# Editing a minibinder against QueD

The target is the queuosine biosynthesis protein QueD from Methanobrevibacter.

Target sequence: MLTLVSEHRIYGCHKLKDQGGKCTQWHGHQYRVILTLQAPYKDLDYRNMIMDTYDIEAIFNEFIGVDHLNLNEFMDSENPTMEEMSKFFYDGLKDKIECLVSVGVYETPETGVTYTPME

Starting binder sequence: GIREEFLSLLEEYEKKVEENPENYKELAAELRERLDKVAHEYGDEDMVSTYTVLQVALQQAAEENAEEVLEVIRDFKEALQ

Backbone model:
Amino acid sequence: MLTLVSEHRIYGCHKLKDQGGKCTQWHGHQYRVILTLQAPYKDLDYRNMIMDTYDIEAIFNEFIGVDHLNLNEFMDSENPTMEEMSKFFYDGLKDKIECLVSVGVYETPETGVTYTPME
Amino acid sequence: GIREEFLSLLEEYEKKVEENPENYKELAAELRERLDKVAHEYGDEDMVSTYTVLQVALQQAAEENAEEVLEVIRDFKEALQ
């Protein structure tokens, strides 16, 4: 089994609800999105690749569509967390990236959530 | 630093949009480009949240009207002081 890891960066913001008041504030991050593909070595294409990384990047950028995301609107979610993002990105990309096995979303270098669908 | 650069740009474009509201789309696009250049020069992680929210807000306001663009500029001028 071969594993391909492709890292992408996006700017995204989401609306946070004030815990003790009526104030609502937006919070922005530069997210790292980690696409993980897996394929058997015997399934490599004629260039000995699981998938061309330029094609992966093009597909990802088309899916995102804009330079800076409003995650609440993009995902139609009242609280777009890393958990929701990882699943939403997987669901949106799985039919475009055949060997995709998981999507990770990191708000910081130290903190992220990875979605791997159950079999 | 990056805060003062952002404030300076916001003050400049507030005046430009007020004086030429019919040009609000082009002026918002110019402001976004200049903010992006400043953000790349400084690489200040502390300002990533504010920068991102400002960019999204300007992008969305530019699809509406000049008053929405001015509101975003004024809100972020206040937030950055």

All structures and binding outcomes described here come from computation, and none is a measurement.

1. What does the binder edit Y51→E do, given that Y51 on helix 3 rests against target Y11 and H68? Computed binding goes down relative to the reference, meaning the best design so far, which for now is the starting sequence. The variant has no reliably predicted position on the target. A likely reason is that the aromatic ring's packing is lost with nothing to make up for it.

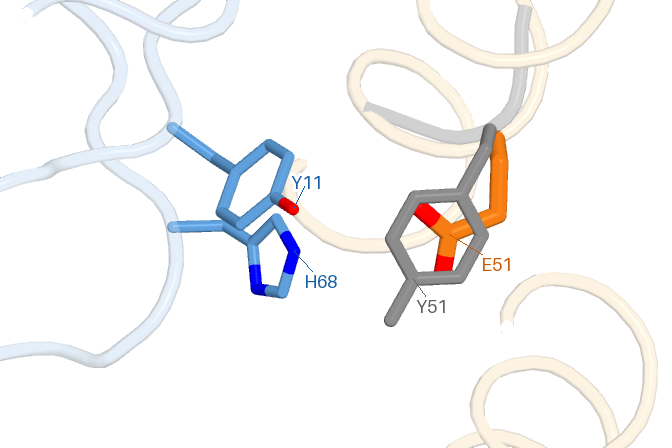
Y51→E is shown beside target Y11 and H68, with the old side chain gray, the new one orange and target residues blue. Here and below, any dashes link polar atoms that lie close in one sampled model; the text counts only contacts that most of the models share.

2. Binder S49 hydrogen-bonds to target H27 and the backbone of G28, while binder Q55 lies against target H68. What follows from S49→Q with Q55→R? The pair is expected to reduce affinity, and the modelled complex is too uncertain to show new contacts. Glutamine may be too long for serine's place against the target backbone, though either edit could be responsible.

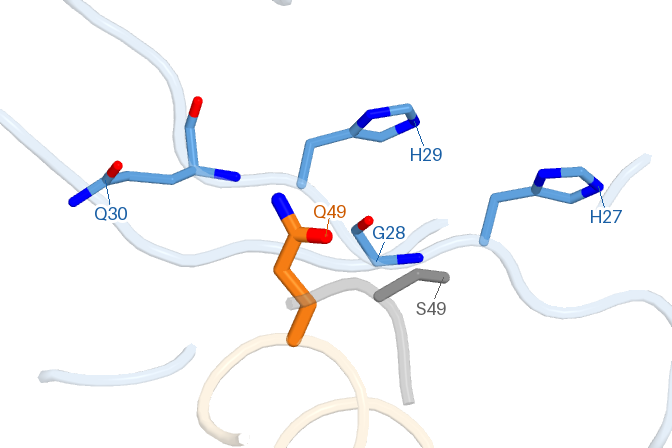
S49→Q is shown with target H27, G28, H29 and Q30.

3. How does the binder fare with V56→S, at a valine that sits among target C13, H68, L69 and N70? Computed binding goes down sharply, and no dependable bound arrangement emerges. Serine is smaller and polar, so it probably cannot supply the nonpolar packing that valine brings to this spot.

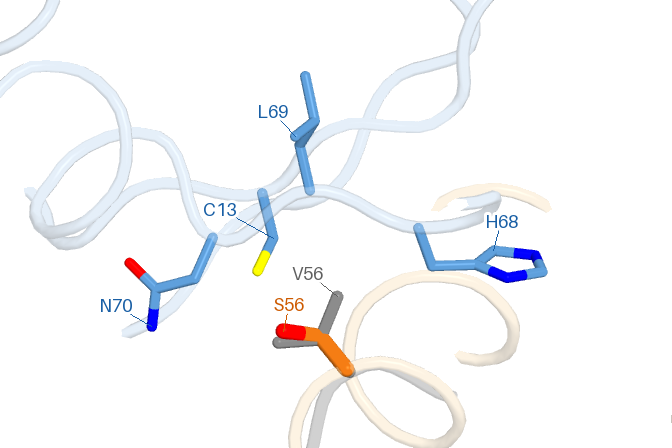
V56→S appears among target C13, H68, L69 and N70.

4. What happens when V48→L, Y51→F and Q55→R come together? In the reference, V48 touches target Y11, H29 and Q30, Y51 touches target Y11 and H68, and Q55 also meets H68. The combination is expected to reduce affinity greatly, and the binder cannot be placed with confidence. Two of the edits look conservative, but leucine branches differently from valine and phenylalanine lacks tyrosine's hydroxyl, so the arginine need not be the only cause.

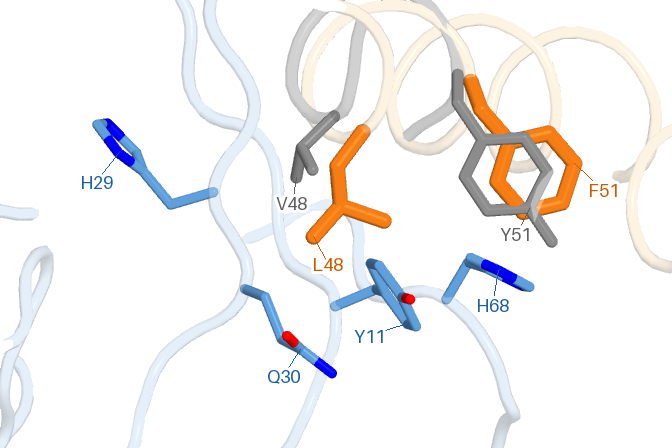
V48→L and Y51→F are laid onto the reference's pose beside target Y11, H29, Q30 and H68.

5. A39, on binder helix 2, has no lasting contact with the target. What comes of A39→F? Computed binding goes up, and this variant becomes the reference. The new ring leans on target Y11, and binder H40 gains a hydrogen bond to the same tyrosine, while binder V48 loses touch with target Y11 and Q30. The larger side chain probably spans a gap that alanine leaves open.

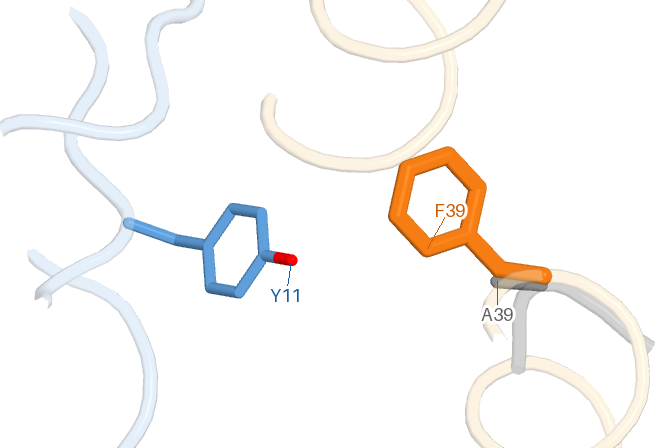
A39→F is drawn next to target Y11.

6. Binder R32 now hydrogen-bonds to target H68, F39 meets target Y11, and Q59 touches target V66 while bonding to the backbone of H68. What do R32→E, F39→A and Q59→K do? They are expected to reduce affinity by a wide margin, and no trustworthy pose is found. Undoing the previous round's gain plausibly explains part of the drop, and disturbing the two bonds to target H68 may add to it.

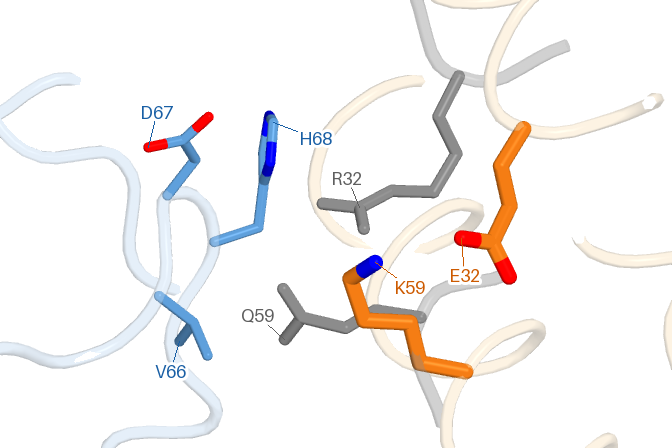
Q59→K and R32→E are shown with target V66, D67 and H68.

7. What is the effect of F39→M and Q55→S, at residues that lie against target Y11 and H68 respectively? Computed binding goes down. S55 still reaches target H68, but M39 makes no stable contact, and the hydrogen bond from binder H40 to target Y11 disappears. This suggests that a flexible methionine stands in poorly for the ring, although the serine may share the cost.

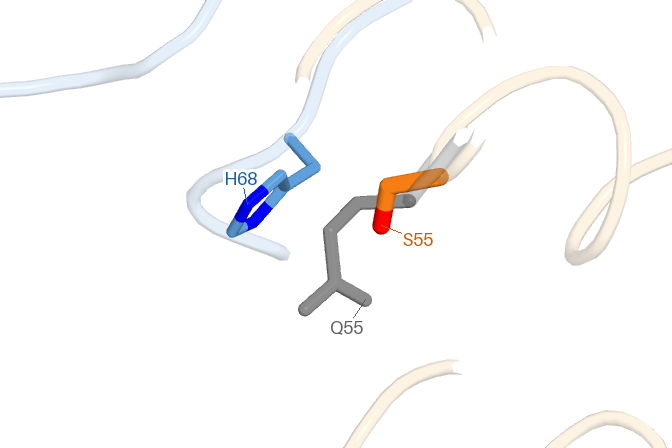
Q55→S is drawn beside target H68.

8. Binder Q59 contacts target V66 and the H68 backbone, and binder Q60 hydrogen-bonds to target E73. Where do Q59→R and Q60→E lead? Together they are expected to enhance affinity, and both enter the reference. R59 keeps the backbone bond but leaves target V66, while E60 bonds to target N70 and sits near the like charge of E73. Binder V48 regains target Y11, and binder V56 loses target L69. The bond to N70 may help, but these mixed changes do not clearly explain the gain.

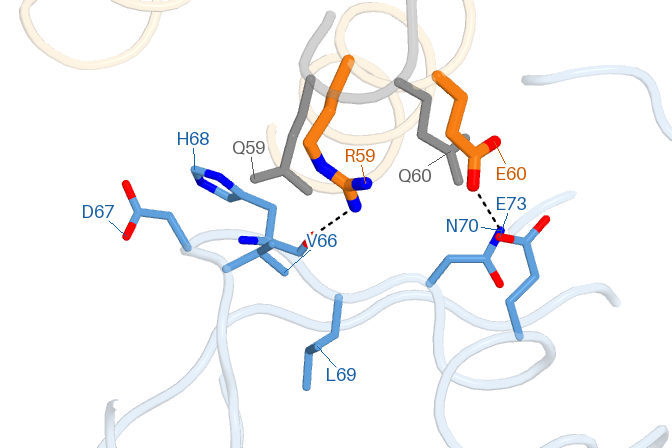
Q59→R and Q60→E appear with target V66, H68, N70, E73 and their neighbours.

9. What if two binder valines each gain a carbon, through V53→I and V56→I? V53 lies against target C23, W26 and H27, and V56 against target C13, H68 and N70. Computed binding goes down steeply. I56 keeps its partners, I53 retains only W26, and binder H40 now rests on target Y11. The fit here seems too close for the added bulk, at one position or both.

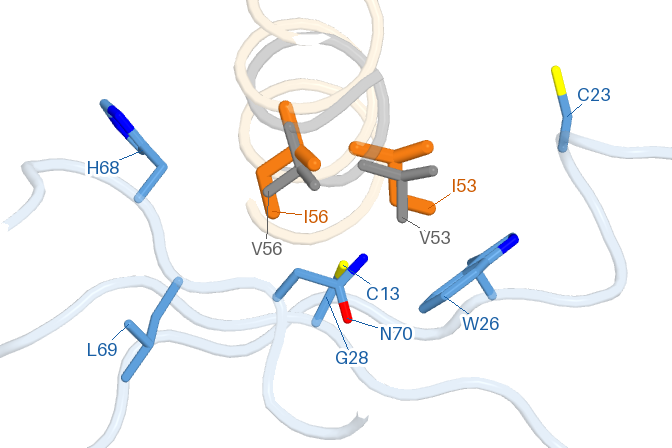
V56→I and V53→I are shown with target residues including C13, C23, W26, H68 and N70.

10. F76, on binder helix 4, touches target C23. Does F76→Y change anything? Computed binding stays about level, and the reference keeps F76. Tyrosine meets the same cysteine, so the ring presumably makes the contact and the hydroxyl matters little.

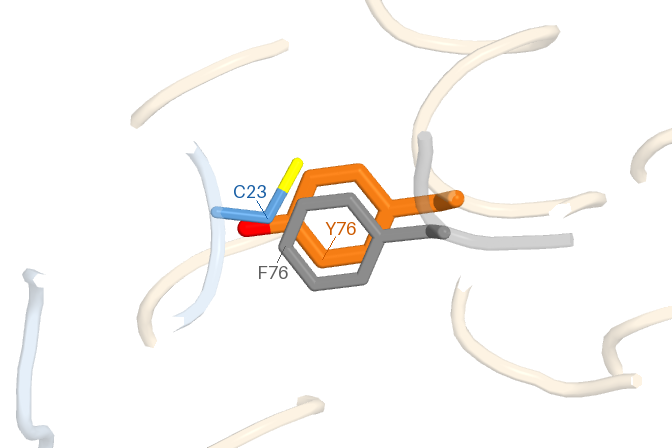
F76→Y is drawn next to target C23.

11. Binder Q55 rests on target H68, and binder R59 hydrogen-bonds to that histidine's backbone. How do Q55→R and R59→I turn out? A large reduction in affinity is expected. R55 still touches H68 and binder D75 gains a salt bridge to target K22, but I59 has no lasting target contact. An isoleucine side chain cannot donate the hydrogen bond, which is one likely cost. Q55→R also features in the losses of rounds 2 and 4, though never alone.

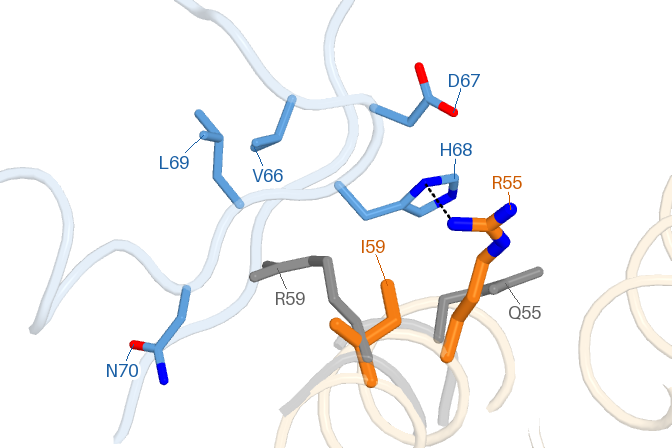
Q55→R and R59→I appear along the target stretch from V66 to N70.

12. What results from T52→L with A79→N? Binder T52 sits against target Y11, G12 and G28, whereas binder A79 only grazes target T24. Computed binding goes down a long way, with no credible pose to inspect. Because glycines have no side chains, T52 lies close to the target's backbone, where leucine may well not fit. A cost from N79 cannot be excluded.

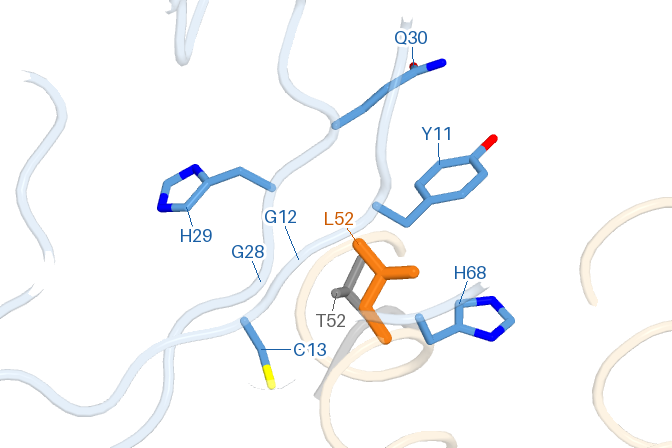
T52→L is shown with target Y11, G12, G28 and nearby residues.

13. Besides T52 on the target glycines, the reference has R59 bonded to the backbone of target H68 and E60 bonded to target N70. What do T52→S, R59→M and E60→L bring? They are expected to reduce affinity strongly, and the binder's placement becomes uncertain. Serine gives up a methyl group, and the other two side chains give up their hydrogen-bonding ends, so several losses may be adding up.

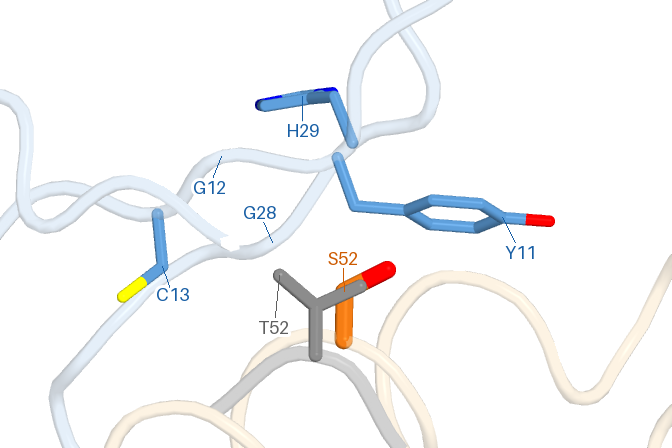
T52→S is drawn with target Y11, G12, C13, G28 and H29.

14. Binder F39 and T52 both touch target Y11, with T52 also covering target G12 and G28. How does F39→Q combine with T52→L? Computed binding goes down heavily, again without a reliable model of the complex. The result fits both the value of the ring in round 5 and the crowding suspected in round 12, but it cannot separate them.

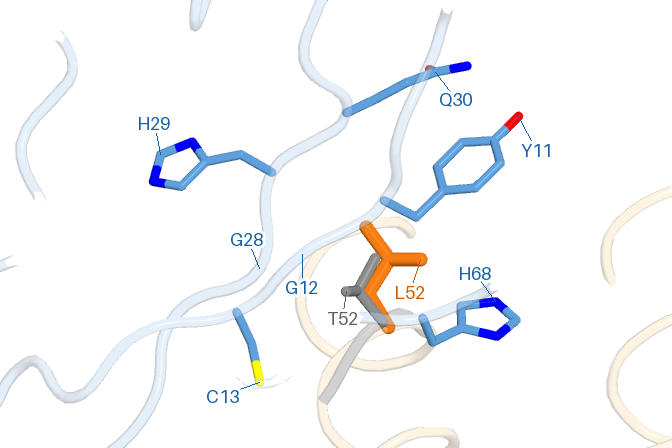
T52→L appears among target residues including Y11, G12, C13 and G28.

15. What does T52→N do by itself, at the same spot against target Y11, G12 and G28? It is expected to reduce affinity greatly. Yet N52 keeps those partners and adds a hydrogen bond to the G12 backbone. Binder R59 and A79 also pick up target V66 and C23 respectively, and binder E68 forms a salt bridge with target K22. The contacts do not explain the loss, though burying a polar amide may cost more than its bond returns.

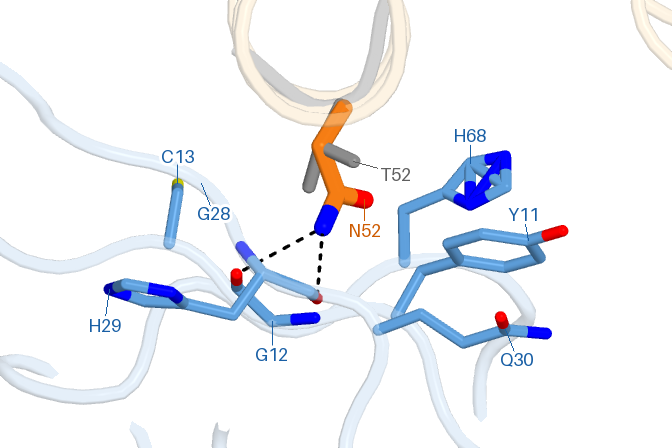
T52→N is shown with target Y11, G12, G28 and their surroundings.

16. Binder Y51 touches target Y11 and hydrogen-bonds to H68, T52 meets target Y11, G12 and G28, and Q55 lies on target H68. What is the net effect of Y51→D, T52→V and Q55→M? Expected affinity is about unchanged, so the reference stands. D51 only brushes H68, M55 stays against it, and V52 adds target C13 and H68 to threonine's partners. Valine has nearly the shape of threonine, and packing by V52 or M55 may offset the missing ring.

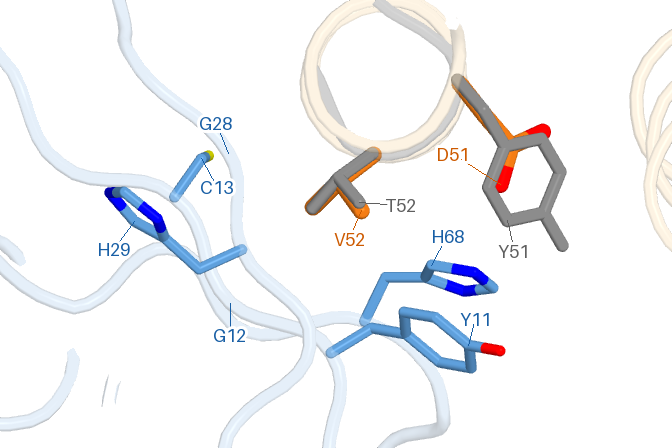
T52→V and Y51→D are drawn with target residues including Y11, G12, C13, G28 and H68.

17. Binder A29 and L54 have no regular target partners, while R59 bonds to the backbone of target H68. What about A29→N, L54→I and R59→E? Computed binding goes down. N29 and I54 remain out of contact, and E59 hardly reaches H68. Losing the backbone bond is the most visible explanation, since a carboxylate cannot donate as arginine does, but the other edits could affect the binder's own fold.

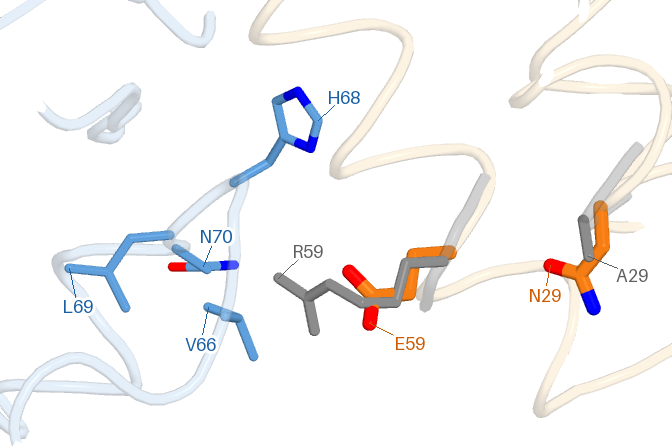
R59→E and A29→N appear with target V66, H68, L69 and N70.

18. What happens with E41→A, A57→L and E78→K, at three binder positions that make no consistent contact with the target? Computed binding goes up sharply, and all three edits join the reference. L57 settles against target K22 and W26, while A41 and K78 stay off the interface. Binder S49 regains its bond to target H27, R59 touches target V66, and E71 meets target K22. Leucine filling unused space is a plausible reason, although the other edits make the binder less negative and may also contribute.

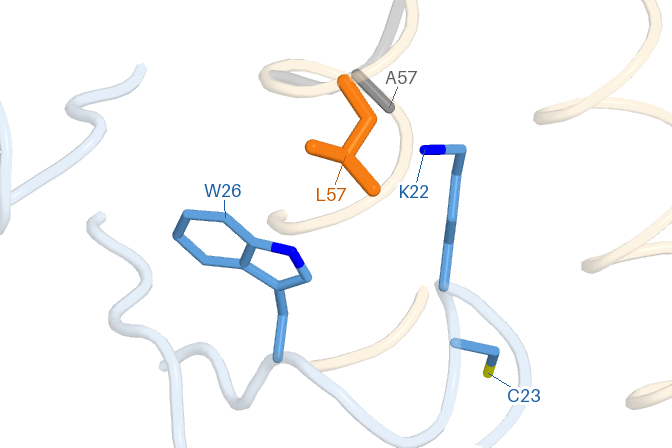
A57→L is shown beside target K22, C23 and W26.

The design from round 18 is the best overall, with computed binding far above that of the start. It carries A39→F, E41→A, A57→L, Q59→R, Q60→E and E78→K.

Final binder sequence: GIREEFLSLLEEYEKKVEENPENYKELAAELRERLDKVFHAYGDEDMVSTYTVLQVLLREAAEENAEEVLEVIRDFKKALQ

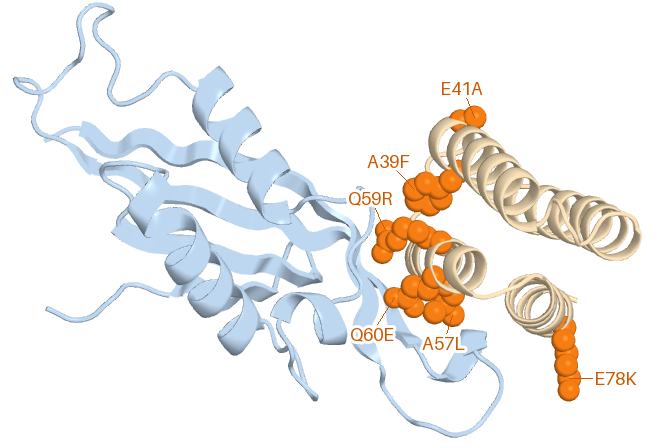
The whole final complex is shown with the target pale blue, the binder pale orange and the side chains that differ from the start as orange spheres.

Against this target, the predictions favor a binder whose helix 3 lays compact side chains on the target's strands. Binder S49 bonds to target H27 and the G28 backbone, T52 covers target G12 and G28, V53 meets target W26 and H27, and V56 sits among target C13, H68 and N70. Valine is tolerated at position 52, at least alongside Y51→D and Q55→M.

Around this centre, the predictions favor larger packing groups. F39, the only gain traced to a single edit, joins binder V48 and Y51 around target Y11, and binder Y51 and Q55 lie against target H68. L57 reaches target K22 and W26, while helix 4 covers target K22 and C23, with either phenylalanine or tyrosine at binder position 76. The favored polar contacts are a donor such as R59 for the backbone of target H68 and, introduced with it, E60 for target N70.

The predictions argue against asparagine at binder position 52, serine at 56 and glutamate at 51, each of which lowers computed binding alone. With less certainty, because these edits come in combinations, they also argue against leucine or serine at 52, glutamine at 49, isoleucine at both 53 and 56, arginine at 55, and side chains at 59 that cannot donate a hydrogen bond.